# A Nanobody on a Receiver-Domain Surface: A Case Study in Side-Chain Fit

## The surface and its partner

The binder in this study covers a mixed patch of its target, where strand residues meet neighboring loops. Aromatic and aliphatic side chains lie there beside acidic and basic ones, so greasy and charged contacts are close together. The target is a cyclic-phosphate processing receiver domain-containing protein from an unclassified Sarcina, and the sequence shown may be one domain of it. The binder is a nanobody. Its structures are modelled, and each verdict on binding is a prediction drawn from a computed score of the interface, not a measurement.

Target sequence: MSLYIYIDDTRKPIFTDCIWAKDYEGAITAVENNAKDNHLIIDFDHDLGTEKTGYDLAKWLVANQYTGDFRVHSMYPVGHKNISDLLKQYGWREFY

Starting nanobody: EVQLVESGGGLVQAGGSLRLSCVASGITLENSINAWYRQPPGNERDWVATILREYTFYADSVKGRFTVSRDNAKNTLYLQMNSLEPEDTATYYCWDNYEDIWGQGTLVTVSS

This is the structural model for those sequences.
Amino acid sequence: MSLYIYIDDTRKPIFTDCIWAKDYEGAITAVENNAKDNHLIIDFDHDLGTEKTGYDLAKWLVANQYTGDFRVHSMYPVGHKNISDLLKQYGWREFY
Amino acid sequence: EVQLVESGGGLVQAGGSLRLSCVASGITLENSINAWYRQPPGNERDWVATILREYTFYADSVKGRFTVSRDNAKNTLYLQMNSLEPEDTATYYCWDNYEDIWGQGTLVTVSS
Repeated sequence: MSLYIYIDDTRKPIFTDCIWAKDYEGAITAVENNAKDNHLIIDFDHDLGTEKTGYDLAKWLVANQYTGDFRVHSMYPVGHKNISDLLKQYGWREFY
Repeated sequence: EVQLVESGGGLVQAGGSLRLSCVASGITLENSINAWYRQPPGNERDWVATILREYTFYADSVKGRFTVSRDNAKNTLYLQMNSLEPEDTATYYCWDNYEDIWGQGTLVTVSS
């Protein structure tokens, strides 16, 4: 099965058949609870309203050898580029 | 010119089927999030189904009855609607996330 994890501290997901994670810890929990049984599809934001960012999450995913598909909906171009470049280097596929 | 054009709507009896099409021009649908939404008469636009690559997602009200698909060679999004109910009556719109554009809509009327 596949699972869409939408990560944003304030803005609603674009559809409801997903997990809405509102911060770094929520995203980690969603991944840990579901990645064994599901292909991961992660929709990142950079600014999560805390010290940890979407880039910190991307680093954590790579460090723990997760893979999947991703997009970045952040309006911050540097944050978008950092997440995208890292994940692509480690086998993730970007969609838009 | 970038546009999405829906077709295939019409009048159908409850329990029947329809297949909607959405042809894209000026953009490529592959690797984008595409979706169907619907607007019942006098109501807000509601999400129906989403496709990205091979992955599909559905509103609870249509799961098991509707199937979204995409033919990348034809740059066309489809919605197969089976076991139609009067509550499915709405104008159906396709949407492309990357360009944030909508089609003009196609009306589906399901009679009881």

Residues are numbered sequentially along each chain, not by an antibody scheme. In the starting model, the binder's CDR2 supplied most of the contacts. L52, Y55 and F57 packed among the target's strand residues, R53 formed a salt bridge with D69, and E54 formed one with R93. From CDR1, N31 and I33 made backbone-to-backbone hydrogen bonds with the target's Y96. From CDR3, W95 packed on I14 and Y98 on Y96. This design was the first template, and each step below altered the best design so far.

## CDR2 across the strands

The first step made the mutation F57Y. In CDR2, F57 packed on the target's Y4, F15 and D17. The predicted effect was strongly negative, and the template stayed as it was. The model did not place Y57 reliably enough for its contacts to be read. Tyrosine keeps the aromatic ring but adds a hydroxyl, and that extra polarity probably suited this largely greasy site poorly.

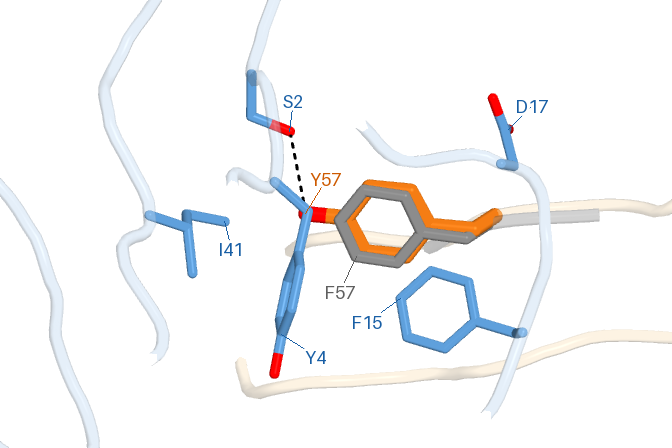
Close-up of F57Y with the target's S2, Y4, F15, D17 and I41; the old side chain is gray, the new one orange and the target's residues blue. In every panel, a dashed line is a polar contact in that particular model; the text counts only contacts that most of the models share.

The next step turned to L52, also in CDR2, with the mutation L52H. The leucine packed on the target's Y4, I41 and F95. By the score the variant was far inferior, so the template was kept. No dependable position emerged for H52. Histidine is more polar than leucine, a likely handicap beside three largely nonpolar neighbors.

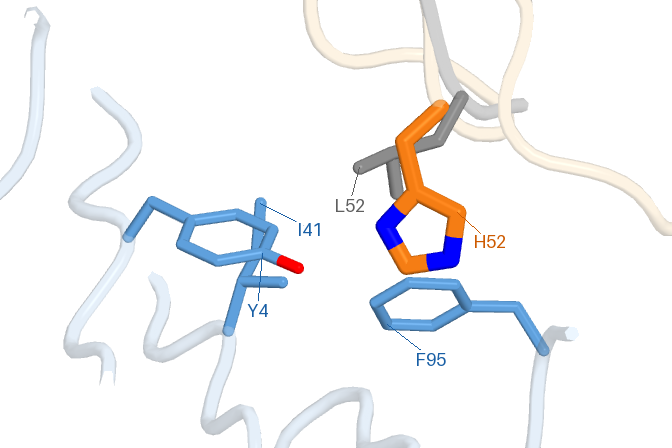
Close-up of L52H, the variant laid onto the earlier design's pose, with the target's Y4, I41 and F95.

At the same position, L52T was then tried, again replacing the leucine that packed on Y4, I41 and F95. Predicted affinity was much lower, and the template did not change. The contacts of T52 could not be assigned with confidence either. Threonine is smaller than leucine and carries a hydroxyl, so lost bulk, added polarity or both may have counted.

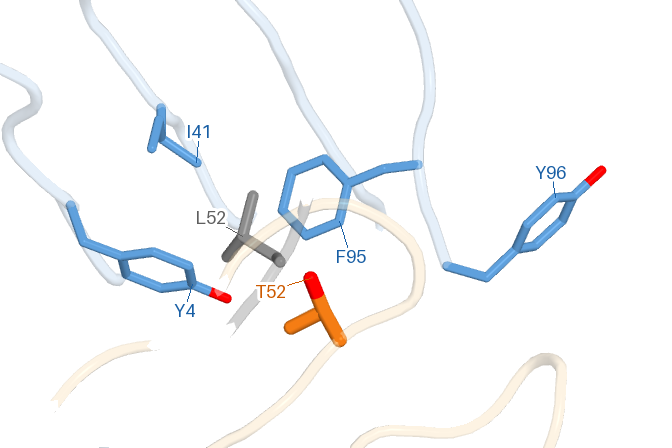
Close-up of L52T with the target's Y4, I41, F95 and Y96.

## CDR1 beside F95

The mutation I33L exchanged one aliphatic side chain for another of equal size but different shape. I33 packed on the target's I14 and F95, and its backbone hydrogen-bonded with that of Y96. The mutation was predicted to improve binding, and the L33 design became the template. L33 kept F95 and the backbone bond but no longer packed on I14. Elsewhere, F57 gained packing on I41, while L52 lost Y4, E54 lost its salt bridge with R93, and Y55 lost a hydrogen bond to D69. With more contacts lost than gained, the list does not explain the improvement.

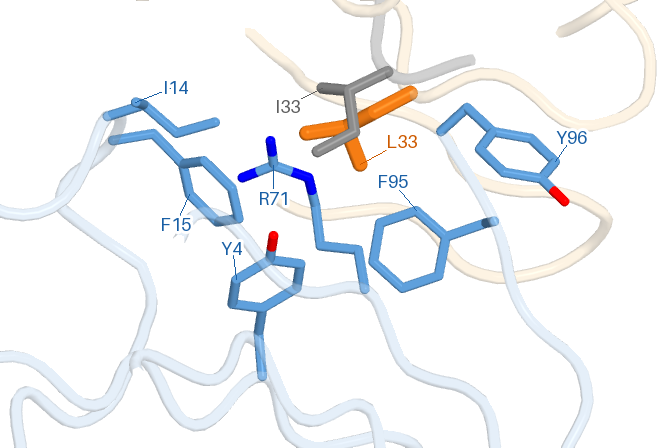
Close-up of I33L with the target's Y4, I14, F15, R71, F95 and Y96.

## CDR3 near Y96 and R71

Two mutations were made together in the next step, F57Y and N97R. In the new template, F57 packed on the target's Y4, F15, D17 and I41, while N97, in CDR3, packed on Y96. The pair was expected to reduce affinity severely, and the template remained in place. Neither new side chain had a trustworthy placement. The added hydroxyl at 57 may again have been unwelcome, but the share due to R97 cannot be separated.

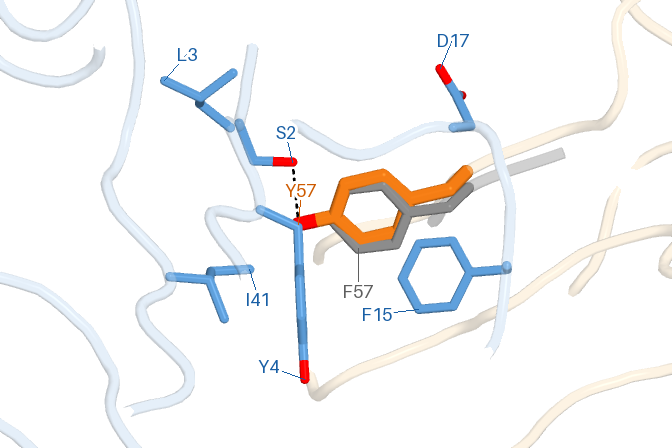
Close-up of F57Y with the target's S2, L3, Y4, F15, D17 and I41.

CDR3 was then changed at two adjacent positions, N97S and Y98P. Both original residues packed on the target's Y96. The double mutant was superior by the score and became the template. S97 now formed a hydrogen bond to R71, and P98 still packed on Y96, although S32 lost its hydrogen bond to the backbone of Y96. The new polar contact with R71 may have helped, but the two mutations were not tested apart.

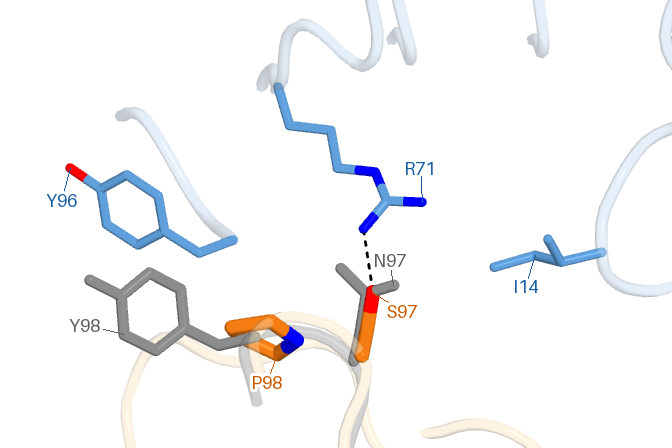
Close-up of N97S and Y98P with the target's I14, R71 and Y96.

The following step was S97E, at the serine that hydrogen-bonded to the target's R71. Binding was predicted to be impaired, and S97 stayed in the template. Yet E97 packed on I14 and made a salt bridge with R71, as its negative charge allows. On paper these contacts look richer, so they do not account for the lower ranking.

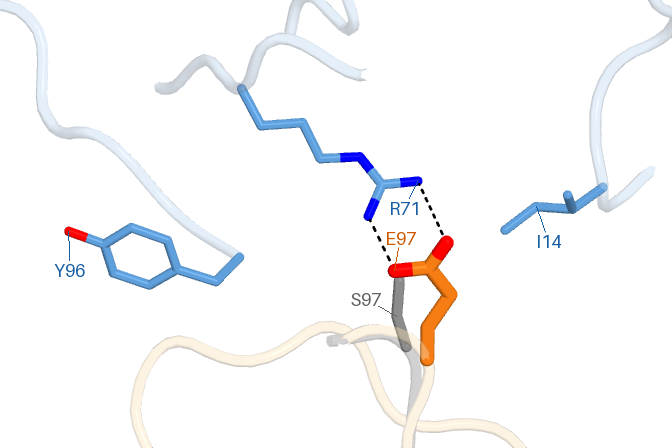
Close-up of S97E with the target's I14, R71 and Y96.

## The loop edges at Y96 and F15

Another paired step combined S32L in CDR1 with T50G in CDR2. S32 made only marginal contact with the target's Y96, and T50 packed on F15. The predicted effect of the pair was negative, so neither mutation was carried forward. L32 did pack on Y96, but G50 had no lasting contact with the target. Glycine has no side chain to cover F15, which may have contributed, though the pairing leaves each mutation's effect unresolved.

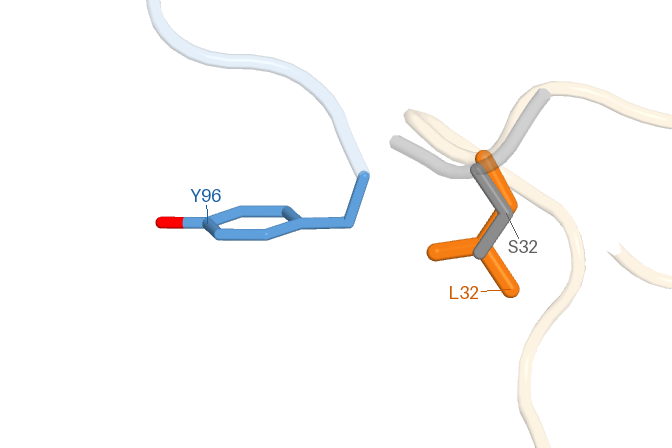
Close-up of S32L with the target's Y96.

Position 50 was next changed alone, by T50S, where the threonine packed on the target's F15. Predicted affinity was essentially unchanged, and the template was retained. S50 only grazed F15, while L33 gained packing on it. That neighboring contact may have offset what the smaller serine gave up.

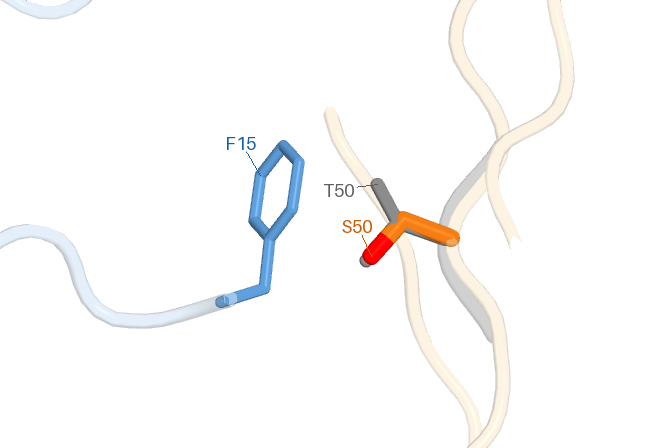
Close-up of T50S with the target's F15.

## Anchors at Y96, D69 and R93

N31V and R53V were introduced together. N31 packed on the target's Y96 and shared a backbone-to-backbone hydrogen bond with it. R53 formed a salt bridge with D69, packed on R93 despite their like charges, and used its side chain to hydrogen-bond to the backbone of E94. The double mutant was far inferior by the score, and the template held. Neither valine could be placed with confidence. Valine has no charge with which to replace arginine's salt bridge, a likely part of the loss, but the contribution of N31V remains unknown.

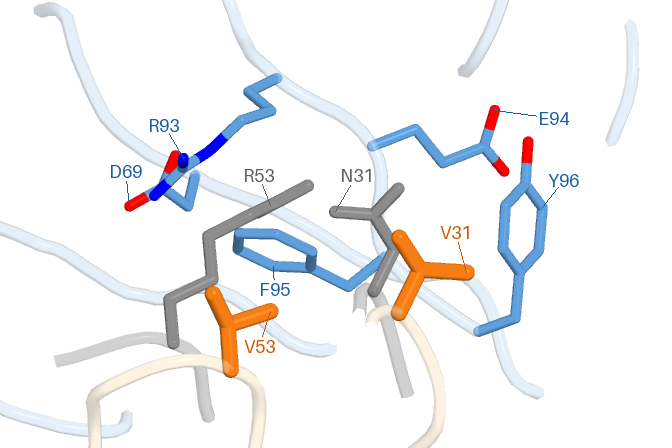
Close-up of R53V and N31V with the target's D69, R93, E94, F95 and Y96.

## Shape and polarity in the central contacts

Attention returned to CDR1 with L33D. In the current template, L33 packed on the target's Y4 and F95 and kept its backbone hydrogen bond with Y96. The mutation was expected to reduce affinity sharply, and L33 was retained. The model gave no reliable contacts for D33. Aspartate puts a negative charge where leucine had met two aromatic residues, a probable mismatch.

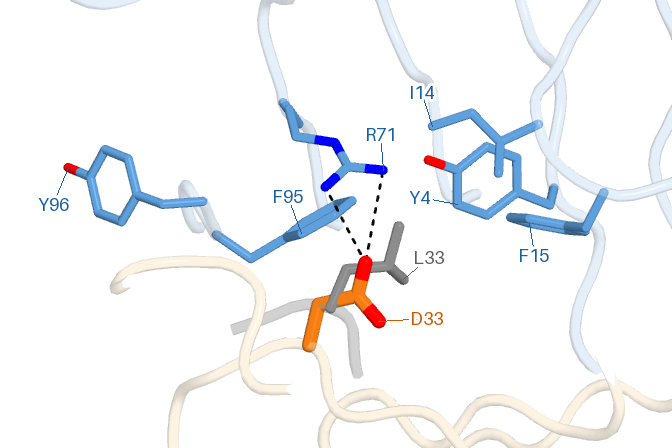
Close-up of L33D with the target's Y4, I14, F15, R71, F95 and Y96.

F57H came next, replacing the phenylalanine that packed on the target's Y4, F15, D17 and I41. Predicted affinity fell a long way, and the template was unaltered. H57 hydrogen-bonded to D17 but lost the packing, while E54 regained its salt bridge with R93. The polar gains apparently did not repay the lost greasy contact.

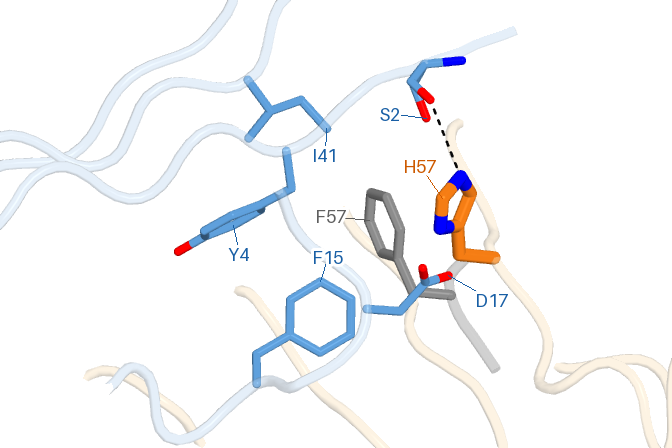
Close-up of F57H with the target's S2, Y4, F15, D17 and I41.

The mutation T50I put a larger, fully nonpolar side chain where threonine packed on the target's F15. The score showed no meaningful difference, and T50 remained. I50 also packed on F15, and W47 gained a hydrogen bond to T16. Preserved packing on F15 fits the flat result.

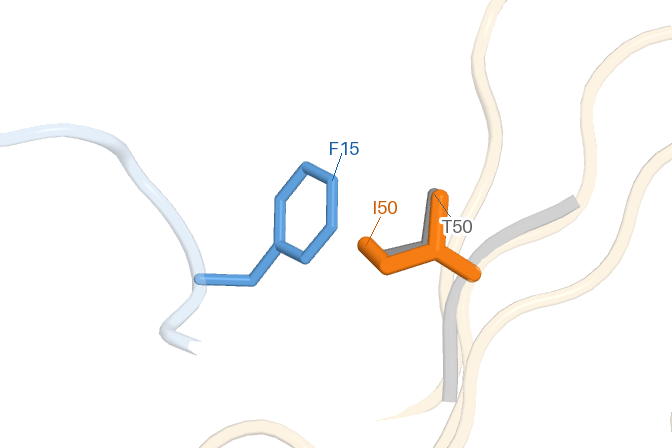
Close-up of T50I with the target's F15.

L33V shortened the side chain that packed on the target's Y4 and F95. The variant was inferior by the score, and the template stayed. V33 kept F95 and the backbone hydrogen bond with Y96 but lost Y4. E54 regained its salt bridge with R93, and Y55 a hydrogen bond to D69. Valine's smaller size probably left the site less well filled, and the polar gains did not make up for it.

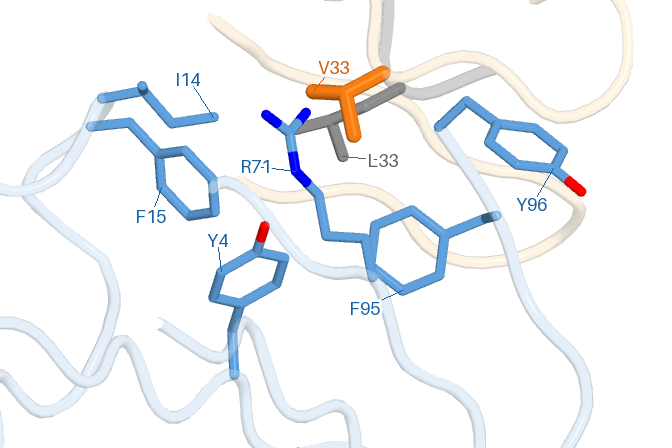
Close-up of L33V with the target's Y4, I14, F15, R71, F95 and Y96.

The mutation L52V made a similar reduction in CDR2, where L52 packed on the target's I41 and F95. Here the predicted effect was positive, and V52 entered the template. It held both contacts, while F57 gained packing on S2. Valine is nonpolar but close to threonine in size, so the poor showing of L52T probably owed more to polarity than to lost bulk, although the two were tested in different templates.

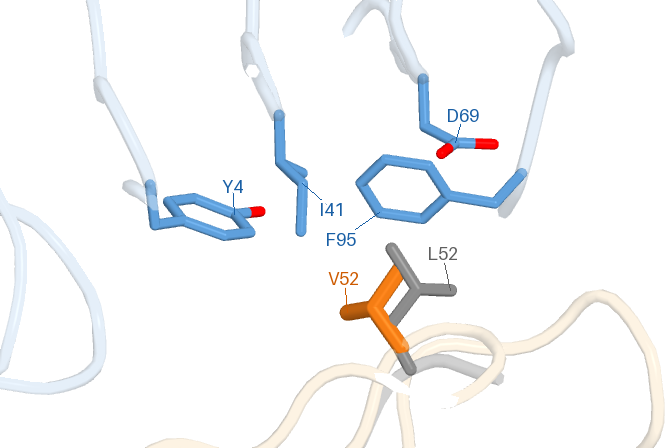
Close-up of L52V with the target's Y4, I41, D69 and F95.

L33F instead enlarged the CDR1 side chain that packed on the target's Y4 and F95. It was predicted to impair binding, and L33 was kept. F33 packed on Y4, I14, F15, R71 and F95 and retained the backbone bond with Y96. Meanwhile T50 lost F15, V52 lost I41, and F57 lost S2. The bulkier ring may have gained its own contacts at its neighbors' expense.

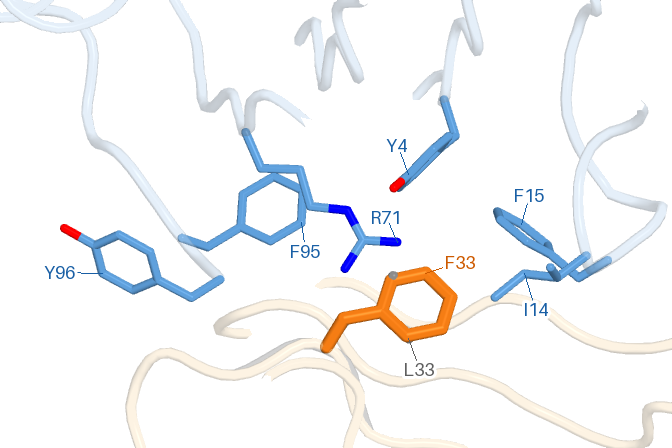
Close-up of L33F with the target's Y4, I14, F15, R71, F95 and Y96.

F57G removed the side chain that now packed on the target's S2, L3, Y4, F15, D17 and I41. Predicted affinity was lower, and the template did not change. G57 barely met D17. V52 exchanged I41 for Y4, Y55 lost H39, and E54 gained a salt bridge with R93 while lying near the like-charged D69. Losing the whole side chain is the simplest likely reason.

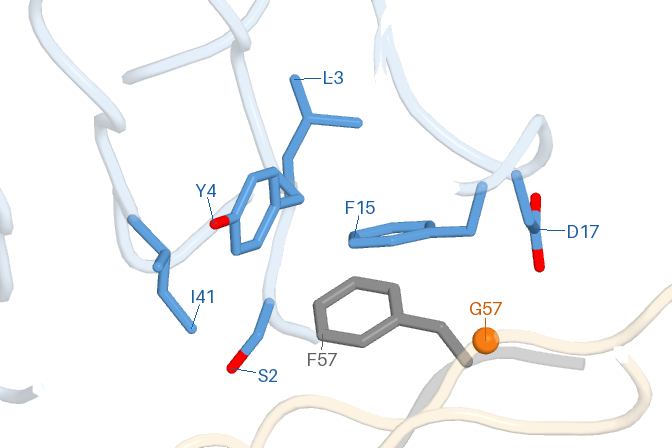
Close-up of F57G with the target's S2, L3, Y4, F15, D17 and I41.

F57L kept a greasy side chain at that position but gave up the aromatic ring, which packed on the same six target residues. This variant, too, was inferior by the score, leaving F57 in place. L57 packed only on Y4 and F15, though E54 again gained its salt bridge with R93. Leucine, smaller and not aromatic, probably covered less of the site.

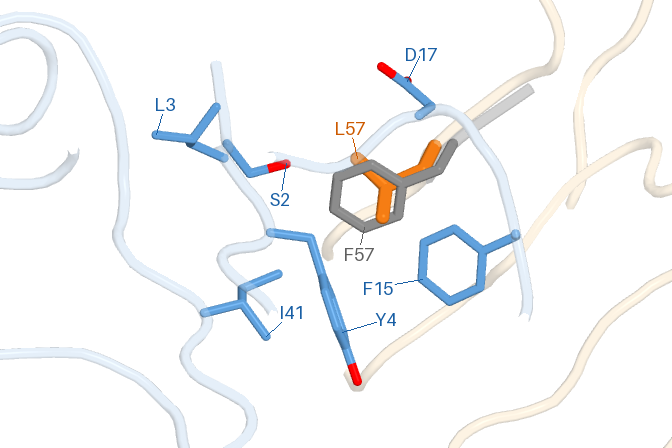
Close-up of F57L with the target's S2, L3, Y4, F15, D17 and I41.

The best design overall was therefore the template carrying I33L, L52V, N97S and Y98P. It ranked far above the starting nanobody, and its modelled interface was confident.

Final nanobody: EVQLVESGGGLVQAGGSLRLSCVASGITLENSLNAWYRQPPGNERDWVATIVREYTFYADSVKGRFTVSRDNAKNTLYLQMNSLEPEDTATYYCWDSPEDIWGQGTLVTVSS

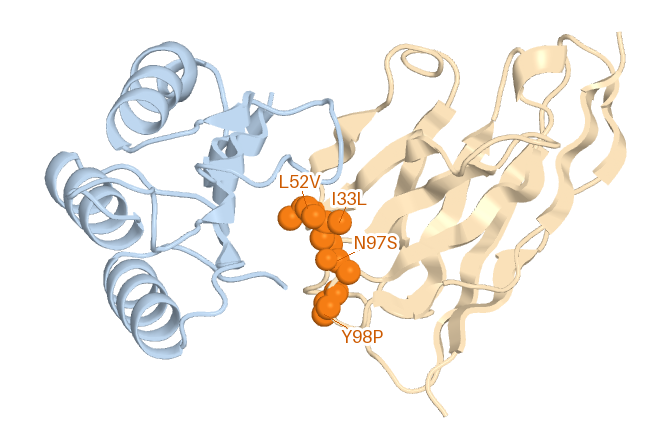
The whole final complex, with the target pale blue, the binder pale orange and the side chains that differ from the start shown as orange spheres.

## What this target wants from a binder

The predictions favor a greasy center built from binder positions 33, 52 and 57, each with its own demands. Position 33, facing the target's Y4 and F95, favored leucine over isoleucine, valine and phenylalanine, and aspartate fared very badly. Position 52, against I41 and F95, favored compact, nonpolar valine over leucine, while threonine and histidine were strongly disfavored. Position 57 favored phenylalanine: tyrosine, histidine, leucine and glycine all scored lower, so both the ring and its lack of polar groups seem to matter.

Around that center, the demands varied. Position 50, over F15, accepted serine, threonine or isoleucine about equally, whereas glycine was tried only alongside S32L. Keeping R53 opposite D69 is prudent, though its loss was tested only together with N31V. In CDR3, S97 and P98 were favored as a pair, and glutamate at 97 scored lower despite its salt bridge with R71.

The predictions advise against polar or charged groups in the greasy center, and against counting contacts as a substitute for fit. The salt bridge between E54 and R93 shows why: it disappeared in an improved design and returned in several weaker ones.